Q: The target is a VapC family toxin of a type II toxin-antitoxin system, from an unclassified Sphingomonas.

Target sequence: MIVVDASLAVKWFLTEPDSNLALDLLERAEPDLCGPHFLGQEVCRALVAAANARRVEAVTARSAIRVWLARIESGQMPLHPVDWRMVQRATNIAIDLGHPLADCIYLALAIELDCELATCDAKFQAKASAVYPRVRLLSDFN

Starting nanobody, numbered sequentially along the chain: QVQLQESGGGLVQAGGSLRLSCAASGNIRDFKYAGWYRQAPGKEREFVAAIILDTAIAYADSVKGRFTISRDNAKNTVYLQMNSLKPEDTAVYYCASRFFQYWGQGTQVTVSS

Predicted complex (target, then binder):
Amino acid sequence: MIVVDASLAVKWFLTEPDSNLALDLLERAEPDLCGPHFLGQEVCRALVAAANARRVEAVTARSAIRVWLARIESGQMPLHPVDWRMVQRATNIAIDLGHPLADCIYLALAIELDCELATCDAKFQAKASAVYPRVRLLSDFN
Amino acid sequence: QVQLQESGGGLVQAGGSLRLSCAASGNIRDFKYAGWYRQAPGKEREFVAAIILDTAIAYADSVKGRFTISRDNAKNTVYLQMNSLKPEDTAVYYCASRFFQYWGQGTQVTVSS
Repeated sequence: MIVVDASLAVKWFLTEPDSNLALDLLERAEPDLCGPHFLGQEVCRALVAAANARRVEAVTARSAIRVWLARIESGQMPLHPVDWRMVQRATNIAIDLGHPLADCIYLALAIELDCELATCDAKFQAKASAVYPRVRLLSDFN
Repeated sequence: QVQLQESGGGLVQAGGSLRLSCAASGNIRDFKYAGWYRQAPGKEREFVAAIILDTAIAYADSVKGRFTISRDNAKNTVYLQMNSLKPEDTAVYYCASRFFQYWGQGTQVTVSS
């Protein structure tokens, strides 16, 4: 199993730096990719933001969201509940690292599942690896 | 860089079937996310179907159960099998990759009543 964050998952739908690496990970590691339920909302938020900023056409964002939700509903993108205990762990990590809570929710789930966390954020990876060594950059999955 | 060529459109009676093809060439890595979109005169483009890799498939509600998207990786080709066609399916159908970043010239589908 590999937990992915929203910055990585958005690259499946939008053309961004390293989008090809994100698609390669999807092809090789499906069905082992997962995330917290929060990931579902975060990807949708990023796609809406891209449309509202006119970085993509509305039809592009709407079709990407449809595909994303279909993957979740079909079970091809397993999403896990995050309980109170994991939220408390995420808040403690976020305060200890001086880092936003949202990213630490992904880390708390990876710790709970005893699996890797894949991220595109090199600064977060460097900070988080002090707490949990199984945090890897997308670029390192080659 | 990916080049897309649609074919298989035409005139068909309501209730009939057509199979559209989309052949990809050039940078085919961009074709791993492929889809079909359509546009009727005076309307905005709308999503029809998408296939990511070999297994991630989605459809617009208006075509579910009637249309089937599929892929032949050996030929770098994506198909849209359209059954039980209705006059409201009349449109130019575009093959696209990467969420309509790259698209073909389109193929006309006309469904007569």

A: Every structure and every change in binding discussed here is computed, with nothing measured in a lab.

Q: The first step mutates the binder's CDR3, F to A at position 99. What happens?

A: The mutant is predicted to bind better and becomes the working design. Phenylalanine lies against target F13, T60 and A64; of these, alanine keeps only T60, including a backbone hydrogen bond. Meanwhile, binder R98 gains hydrogen bonds to target S19 and N20. Removing the ring may let the loop settle more favorably.

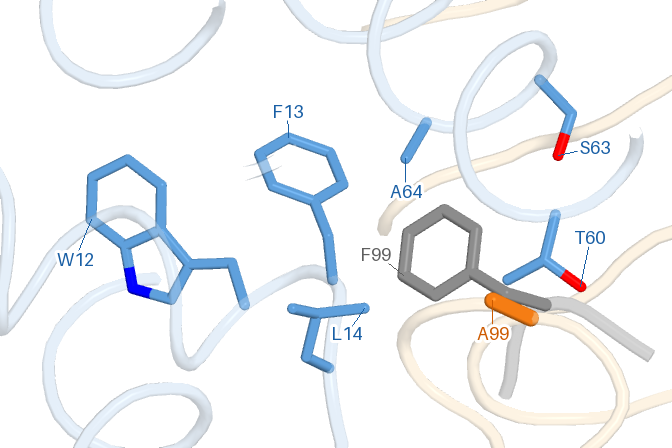
F to A at position 99, with the old side chain gray, the new one orange, and target residues including F13, T60 and A64 blue. Dashes in these pictures mark polar contacts in a single prediction; some don't hold up in repeat predictions, and the text doesn't count them.

Q: What about I to L at position 52 with A to T at position 56, both in CDR2?

A: That pair comes out ahead in the prediction, and both are kept. Isoleucine meets only target V67, while leucine, branching farther from the backbone, reaches the hydrophobic patch of F13, L26 and V67. Threonine extends alanine's contact with target R71 to V67 and A70, and hydrogen-bonds to R71 and Q76. This step alone cannot divide the credit.

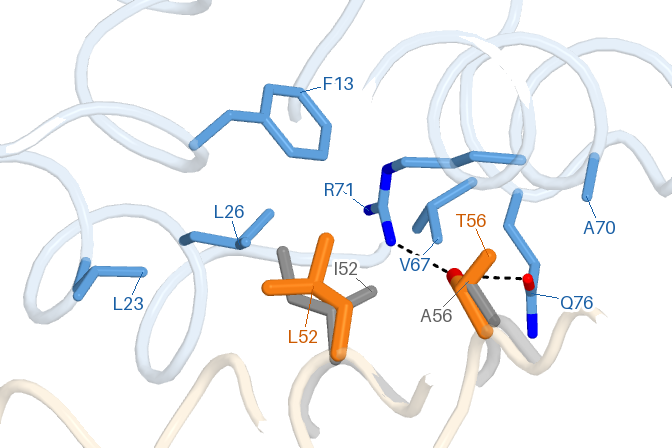
I to L at position 52 and A to T at position 56, with target F13, L26, V67, R71 and Q76.

Q: And Y to D at position 33, plus I to T at position 57?

A: Binding is predicted to be far weaker, so neither stays. Binder Y33, in CDR1, rests on target F13 and V67, whereas aspartate only grazes W12 and F13. Either residue at 57 hardly reaches target A70. The likelier cause is trading an aromatic ring for a short, charged group beside a nonpolar surface.

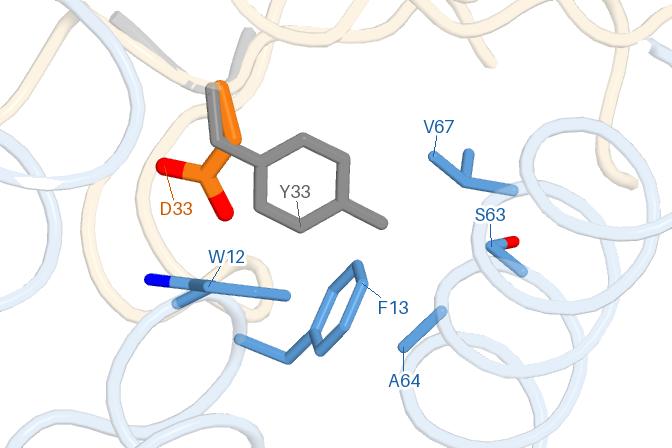
Y to D at position 33, near target W12, F13 and V67.

Q: How do T to I at position 55 and R to D at position 98 fare?

A: Predicted binding is about the same, and the working design stands. Isoleucine loses threonine's hydrogen bond to target E30 but keeps the backbone bond to Q76. Aspartate gives up arginine's contacts with target L14, S19, N20 and L23 and just brushes T15. Binder Y33 gains a hydrogen bond to the backbone of target A64, but the contacts don't really explain why such losses cost so little.

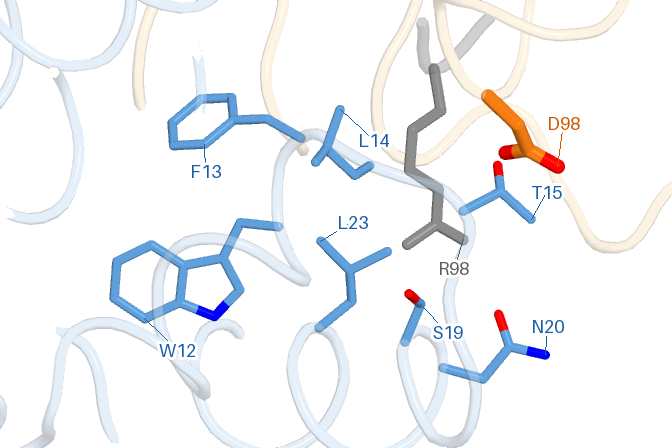
R to D at position 98, with target L14, T15, S19, N20 and L23.

Q: What comes of D to S at position 54 and F to G at position 100?

A: The result is a better predicted binder, and it takes over as the working design. Neither residue at 54 has a lasting target contact, and glycine gives up most of phenylalanine's contact with target T60. However, binder Y37 and A99 now meet T60, and binder Y33 meets target A64. Less bulk or more flexibility in CDR3 might let them sit closer, though removing the charge at 54 could also matter.

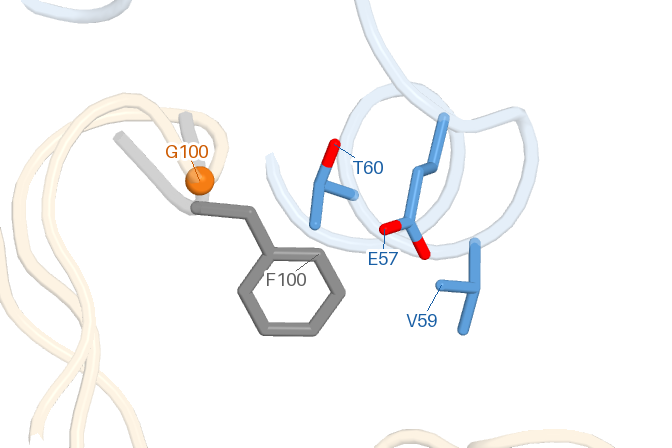
F to G at position 100, beside target E57, V59 and T60.

Q: What does going back, A to F at position 99, do in this setting?

A: It is predicted to weaken binding, so alanine stays. The ring regains target F13 and A64, but the backbone-to-backbone hydrogen bond with F13 disappears, and binder R98 loses contact with target F13 and L23. As in the first step, bulk here seems to disturb how the loop sits.

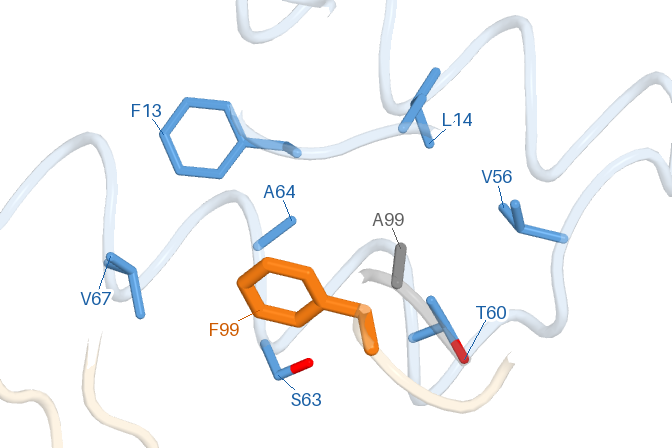
A to F at position 99, among target F13, L14, T60 and A64.

Q: And L to D at position 52?

A: This falls far behind in the prediction and is dropped. Aspartate still touches target V67 and forms a salt bridge with R71, but leucine's contacts with F13 and L26 vanish. Binder T56 also loses its hydrogen bond to R71. The salt bridge apparently cannot repay the cost of putting a charge in a hydrophobic patch.

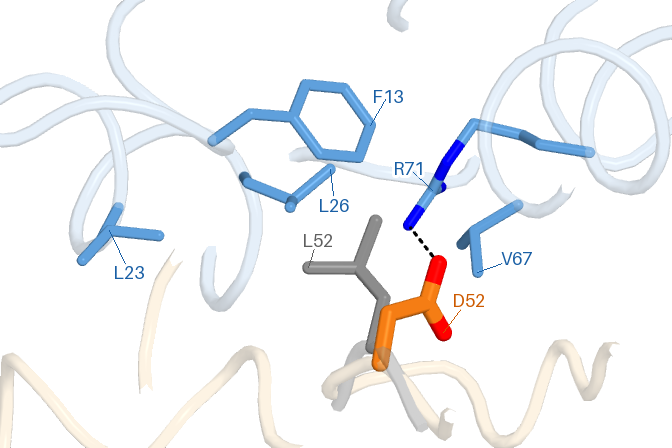
L to D at position 52, with target F13, L26, V67 and R71.

Q: What about the reversal T to A at position 56?

A: The prediction is essentially unchanged, and threonine is retained. Alanine still touches target R71 but loses V67, A70 and the hydrogen bonds to R71 and Q76, while binder T55 picks up a bond to Q76. Threonine's extra contacts look dispensable, which suggests that leucine 52 supplies most of the gain in the second step.

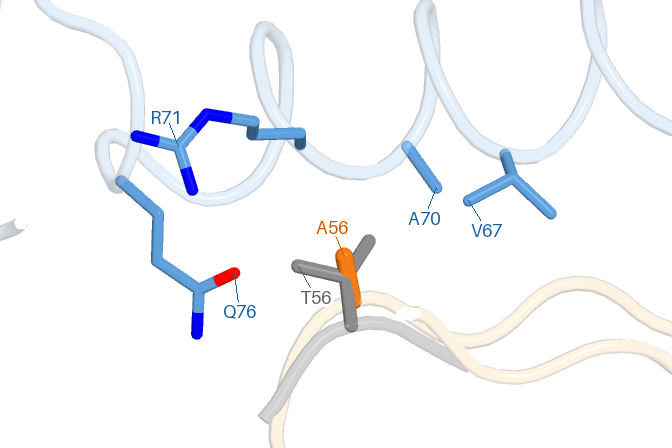
T to A at position 56, beside target V67, A70, R71 and Q76.

Q: How about R to H at position 29 with L to V at position 53?

A: They come out level with the working design in the prediction and are not adopted. Histidine keeps arginine's contact with target N20 and replaces the salt bridge to D24 with a hydrogen bond. Valine, like leucine, lies against target L26 and E27. Keeping the same partners probably explains the tolerance.

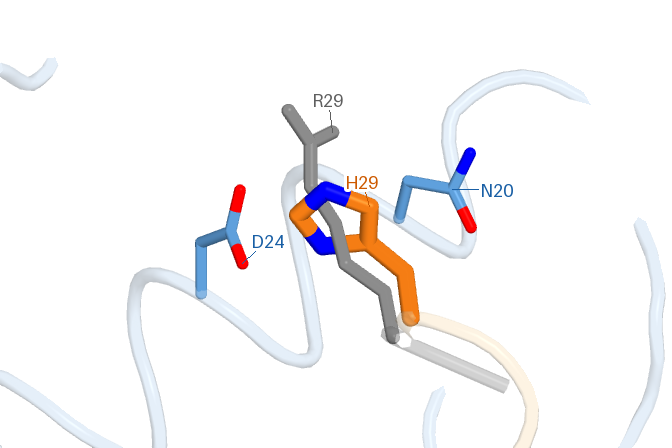
R to H at position 29, facing target N20 and D24.

Q: What follows from Y to M at position 33 and A to H at position 99?

A: This is a poorer predicted binder, so both are discarded. Methionine keeps target F13 and V67 but loses tyrosine's contact and hydrogen bond with A64. Histidine reaches target S63, A64 and V67 but, like phenylalanine, forfeits the backbone bond to F13. Binder L52 and R98 lose F13 as well. Either mutation could be responsible.

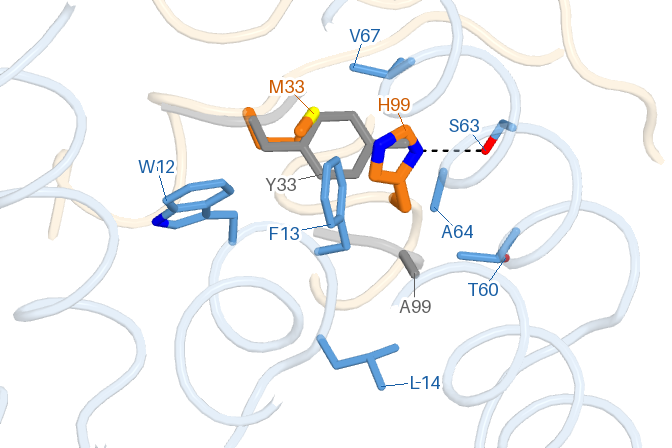
A to H at position 99 and Y to M at position 33, with target F13, T60, S63, A64 and V67.

Q: And D to F at position 30, together with L to A at position 52?

A: The variant is predicted to bind far worse and is set aside. Where aspartate only skims target N20, phenylalanine gains T15 and L23. Alanine, though, loses target F13 and L26 and scarcely reaches V67, and other CDR2 contacts fall away. Uncovering that patch is the likelier cause, given the result with aspartate at 52, but the new ring may contribute.

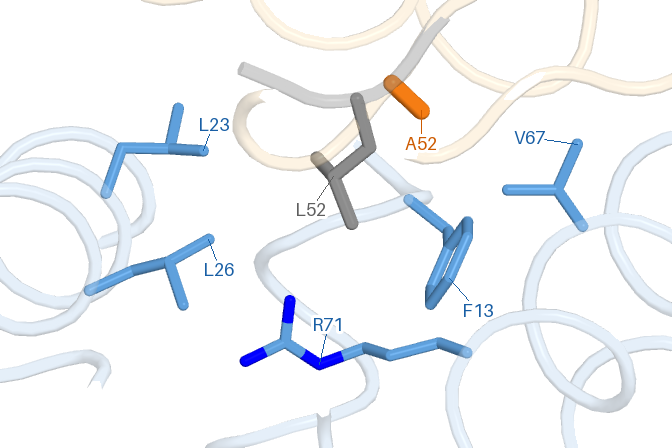
L to A at position 52, near target F13, L26 and V67.

Q: What about R to E at position 29 and Y to R at position 33?

A: Together they are predicted to weaken binding, and neither is kept. Glutamate puts a negative charge near target D24, replacing a salt bridge with probable repulsion. Arginine at 33 touches target W12 and F13 and hydrogen-bonds to their backbone, but abandons A64 and V67. The salt bridge from binder R45 to target E57 also goes. Both mutations are plausible culprits.

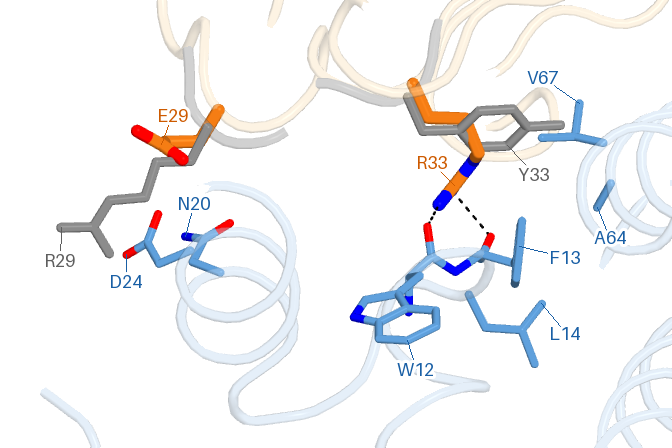
Y to R at position 33 and R to E at position 29, with target W12, F13, D24, A64 and V67.

Q: How do R to K at position 29 and T to N at position 55 compare?

A: They make little difference to predicted binding, so the working design is unchanged. Lysine preserves the positive charge, the contact with target N20 and the salt bridge to D24. Asparagine drops the hydrogen bond to target E30 but keeps the backbone bond to Q76. As with isoleucine there, the E30 bond appears optional.

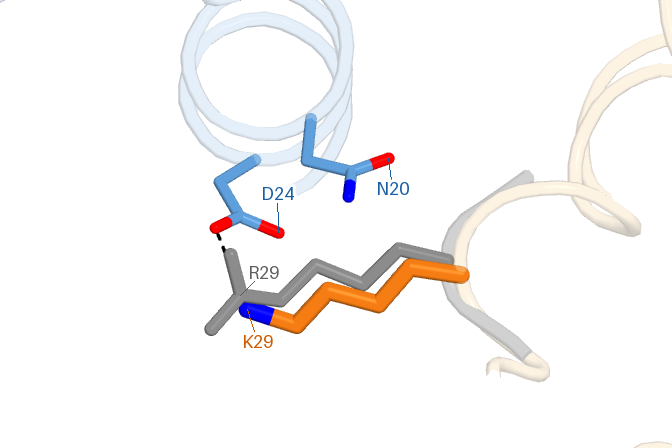
R to K at position 29, facing target N20 and D24.

Q: And L to K at position 53?

A: It comes out behind in the prediction, so leucine remains. Lysine keeps target L26 and E27 and adds salt bridges to E27 and E30, yet hydrogen bonds from binder T56 to target R71 and from binder R98 to target N20 are lost. Perhaps the spot beside L26 prefers a nonpolar group, and the new charge pairs gain little over contact with water.

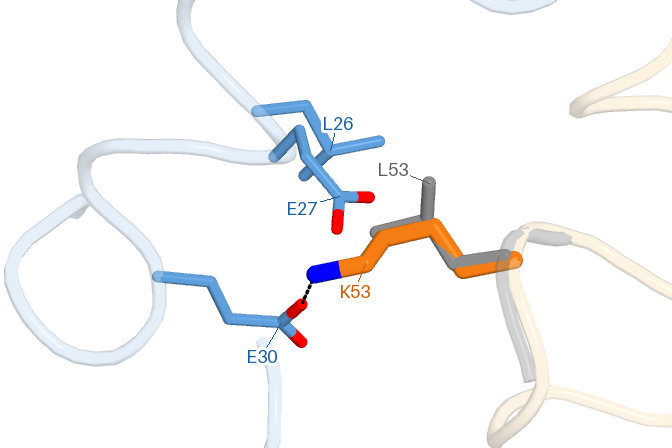
L to K at position 53, beside target L26, E27 and E30.

Q: What does A to T at position 99 do?

A: It is predicted to bind about equally well, and alanine stays. Threonine keeps the contact and backbone bond with target T60, hydrogen-bonds to the backbone of F13, and also touches L14 and V56. It seems small enough to preserve a polar link to F13 that the rings lose.

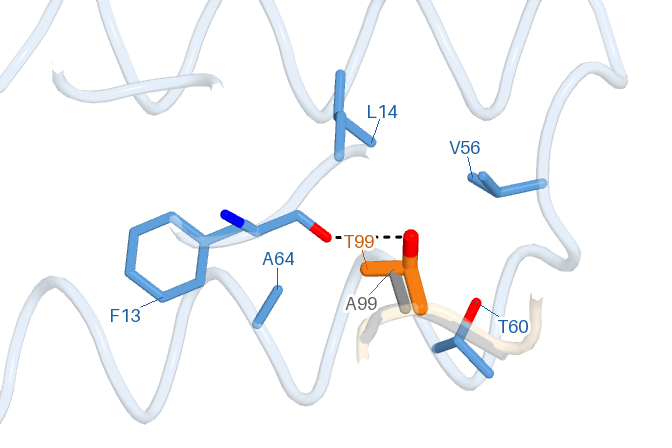
A to T at position 99, with target F13, L14, V56 and T60.

Q: How about Y to T at position 33 and T to S at position 55?

A: That combination is predicted to bind far more weakly and is rejected. Serine keeps the bonds to target E30 and Q76, so suspicion falls on position 33. There, threonine bonds to the backbone of target W12 but loses F13, A64 and V67, and binder R98 sheds contacts too. A short side chain apparently cannot cover this surface.

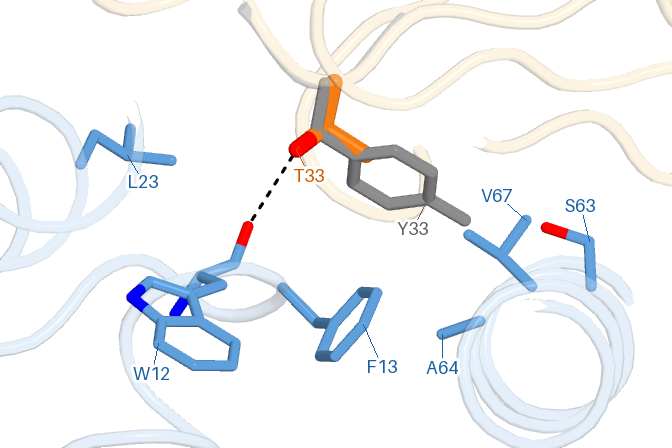
Y to T at position 33, near target W12, F13, A64 and V67.

Q: And T to P at position 56?

A: Proline makes a poorer predicted binder and is not carried forward. It touches target A70 and R71 but loses V67 and the hydrogen bonds to R71 and Q76. Alanine loses those without penalty, so the cause may instead be proline's rigid backbone or missing amide hydrogen.

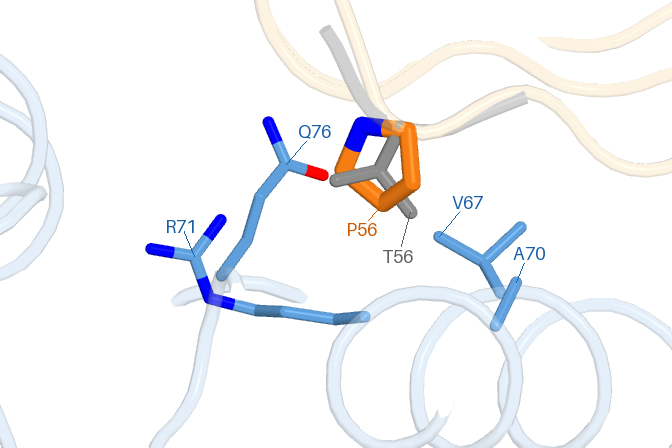
T to P at position 56, beside target V67, A70, R71 and Q76.

Q: Which design is best overall?

A: The working design from the fifth step, which is predicted to bind far better than the start, with a confidently modelled interface. It carries I to L at position 52, D to S at 54, A to T at 56, F to A at 99 and F to G at 100.

Its sequence: QVQLQESGGGLVQAGGSLRLSCAASGNIRDFKYAGWYRQAPGKEREFVAAILLSTTIAYADSVKGRFTISRDNAKNTVYLQMNSLKPEDTAVYYCASRAGQYWGQGTQVTVSS

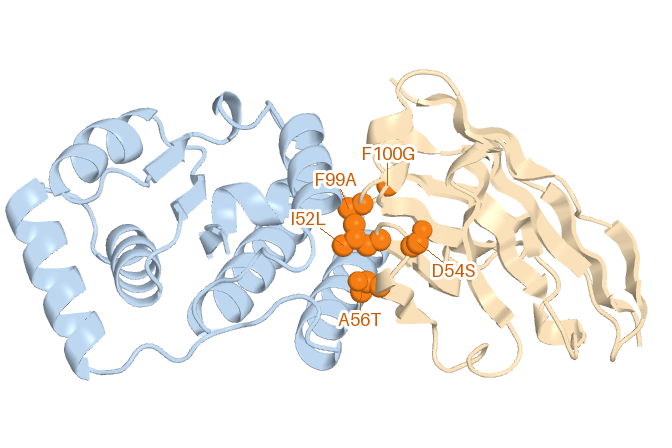
The whole final complex, with the target pale blue, the binder pale orange, and side chains that differ from the start as orange spheres.

Q: What does this target want from a binder?

A: Above all, the predictions favor covering the hydrophobic surface around target F13, L26, A64 and V67, with tyrosine at binder position 33 and leucine at 52. They favor a small residue at 99, alanine or threonine, and the pairing of glycine 100 with serine 54.

Around that core, they accept leucine or valine at 53, and arginine, lysine or histidine at 29, opposite target D24. Positions 55 and 98 look tolerant, and 56 takes alanine or threonine. Binder K32 pairs with target D24 and E27, and framework residues Y37, R45, F47 and W103 meet the target between E57 and R66, though no step tests them.

The predictions disfavor short or charged residues at 33 and 52, rings at 99, lysine at 53, proline at 56 and possibly a negative charge at 29. In these models, a new salt bridge or hydrogen bond does not make up for uncovering the hydrophobic core.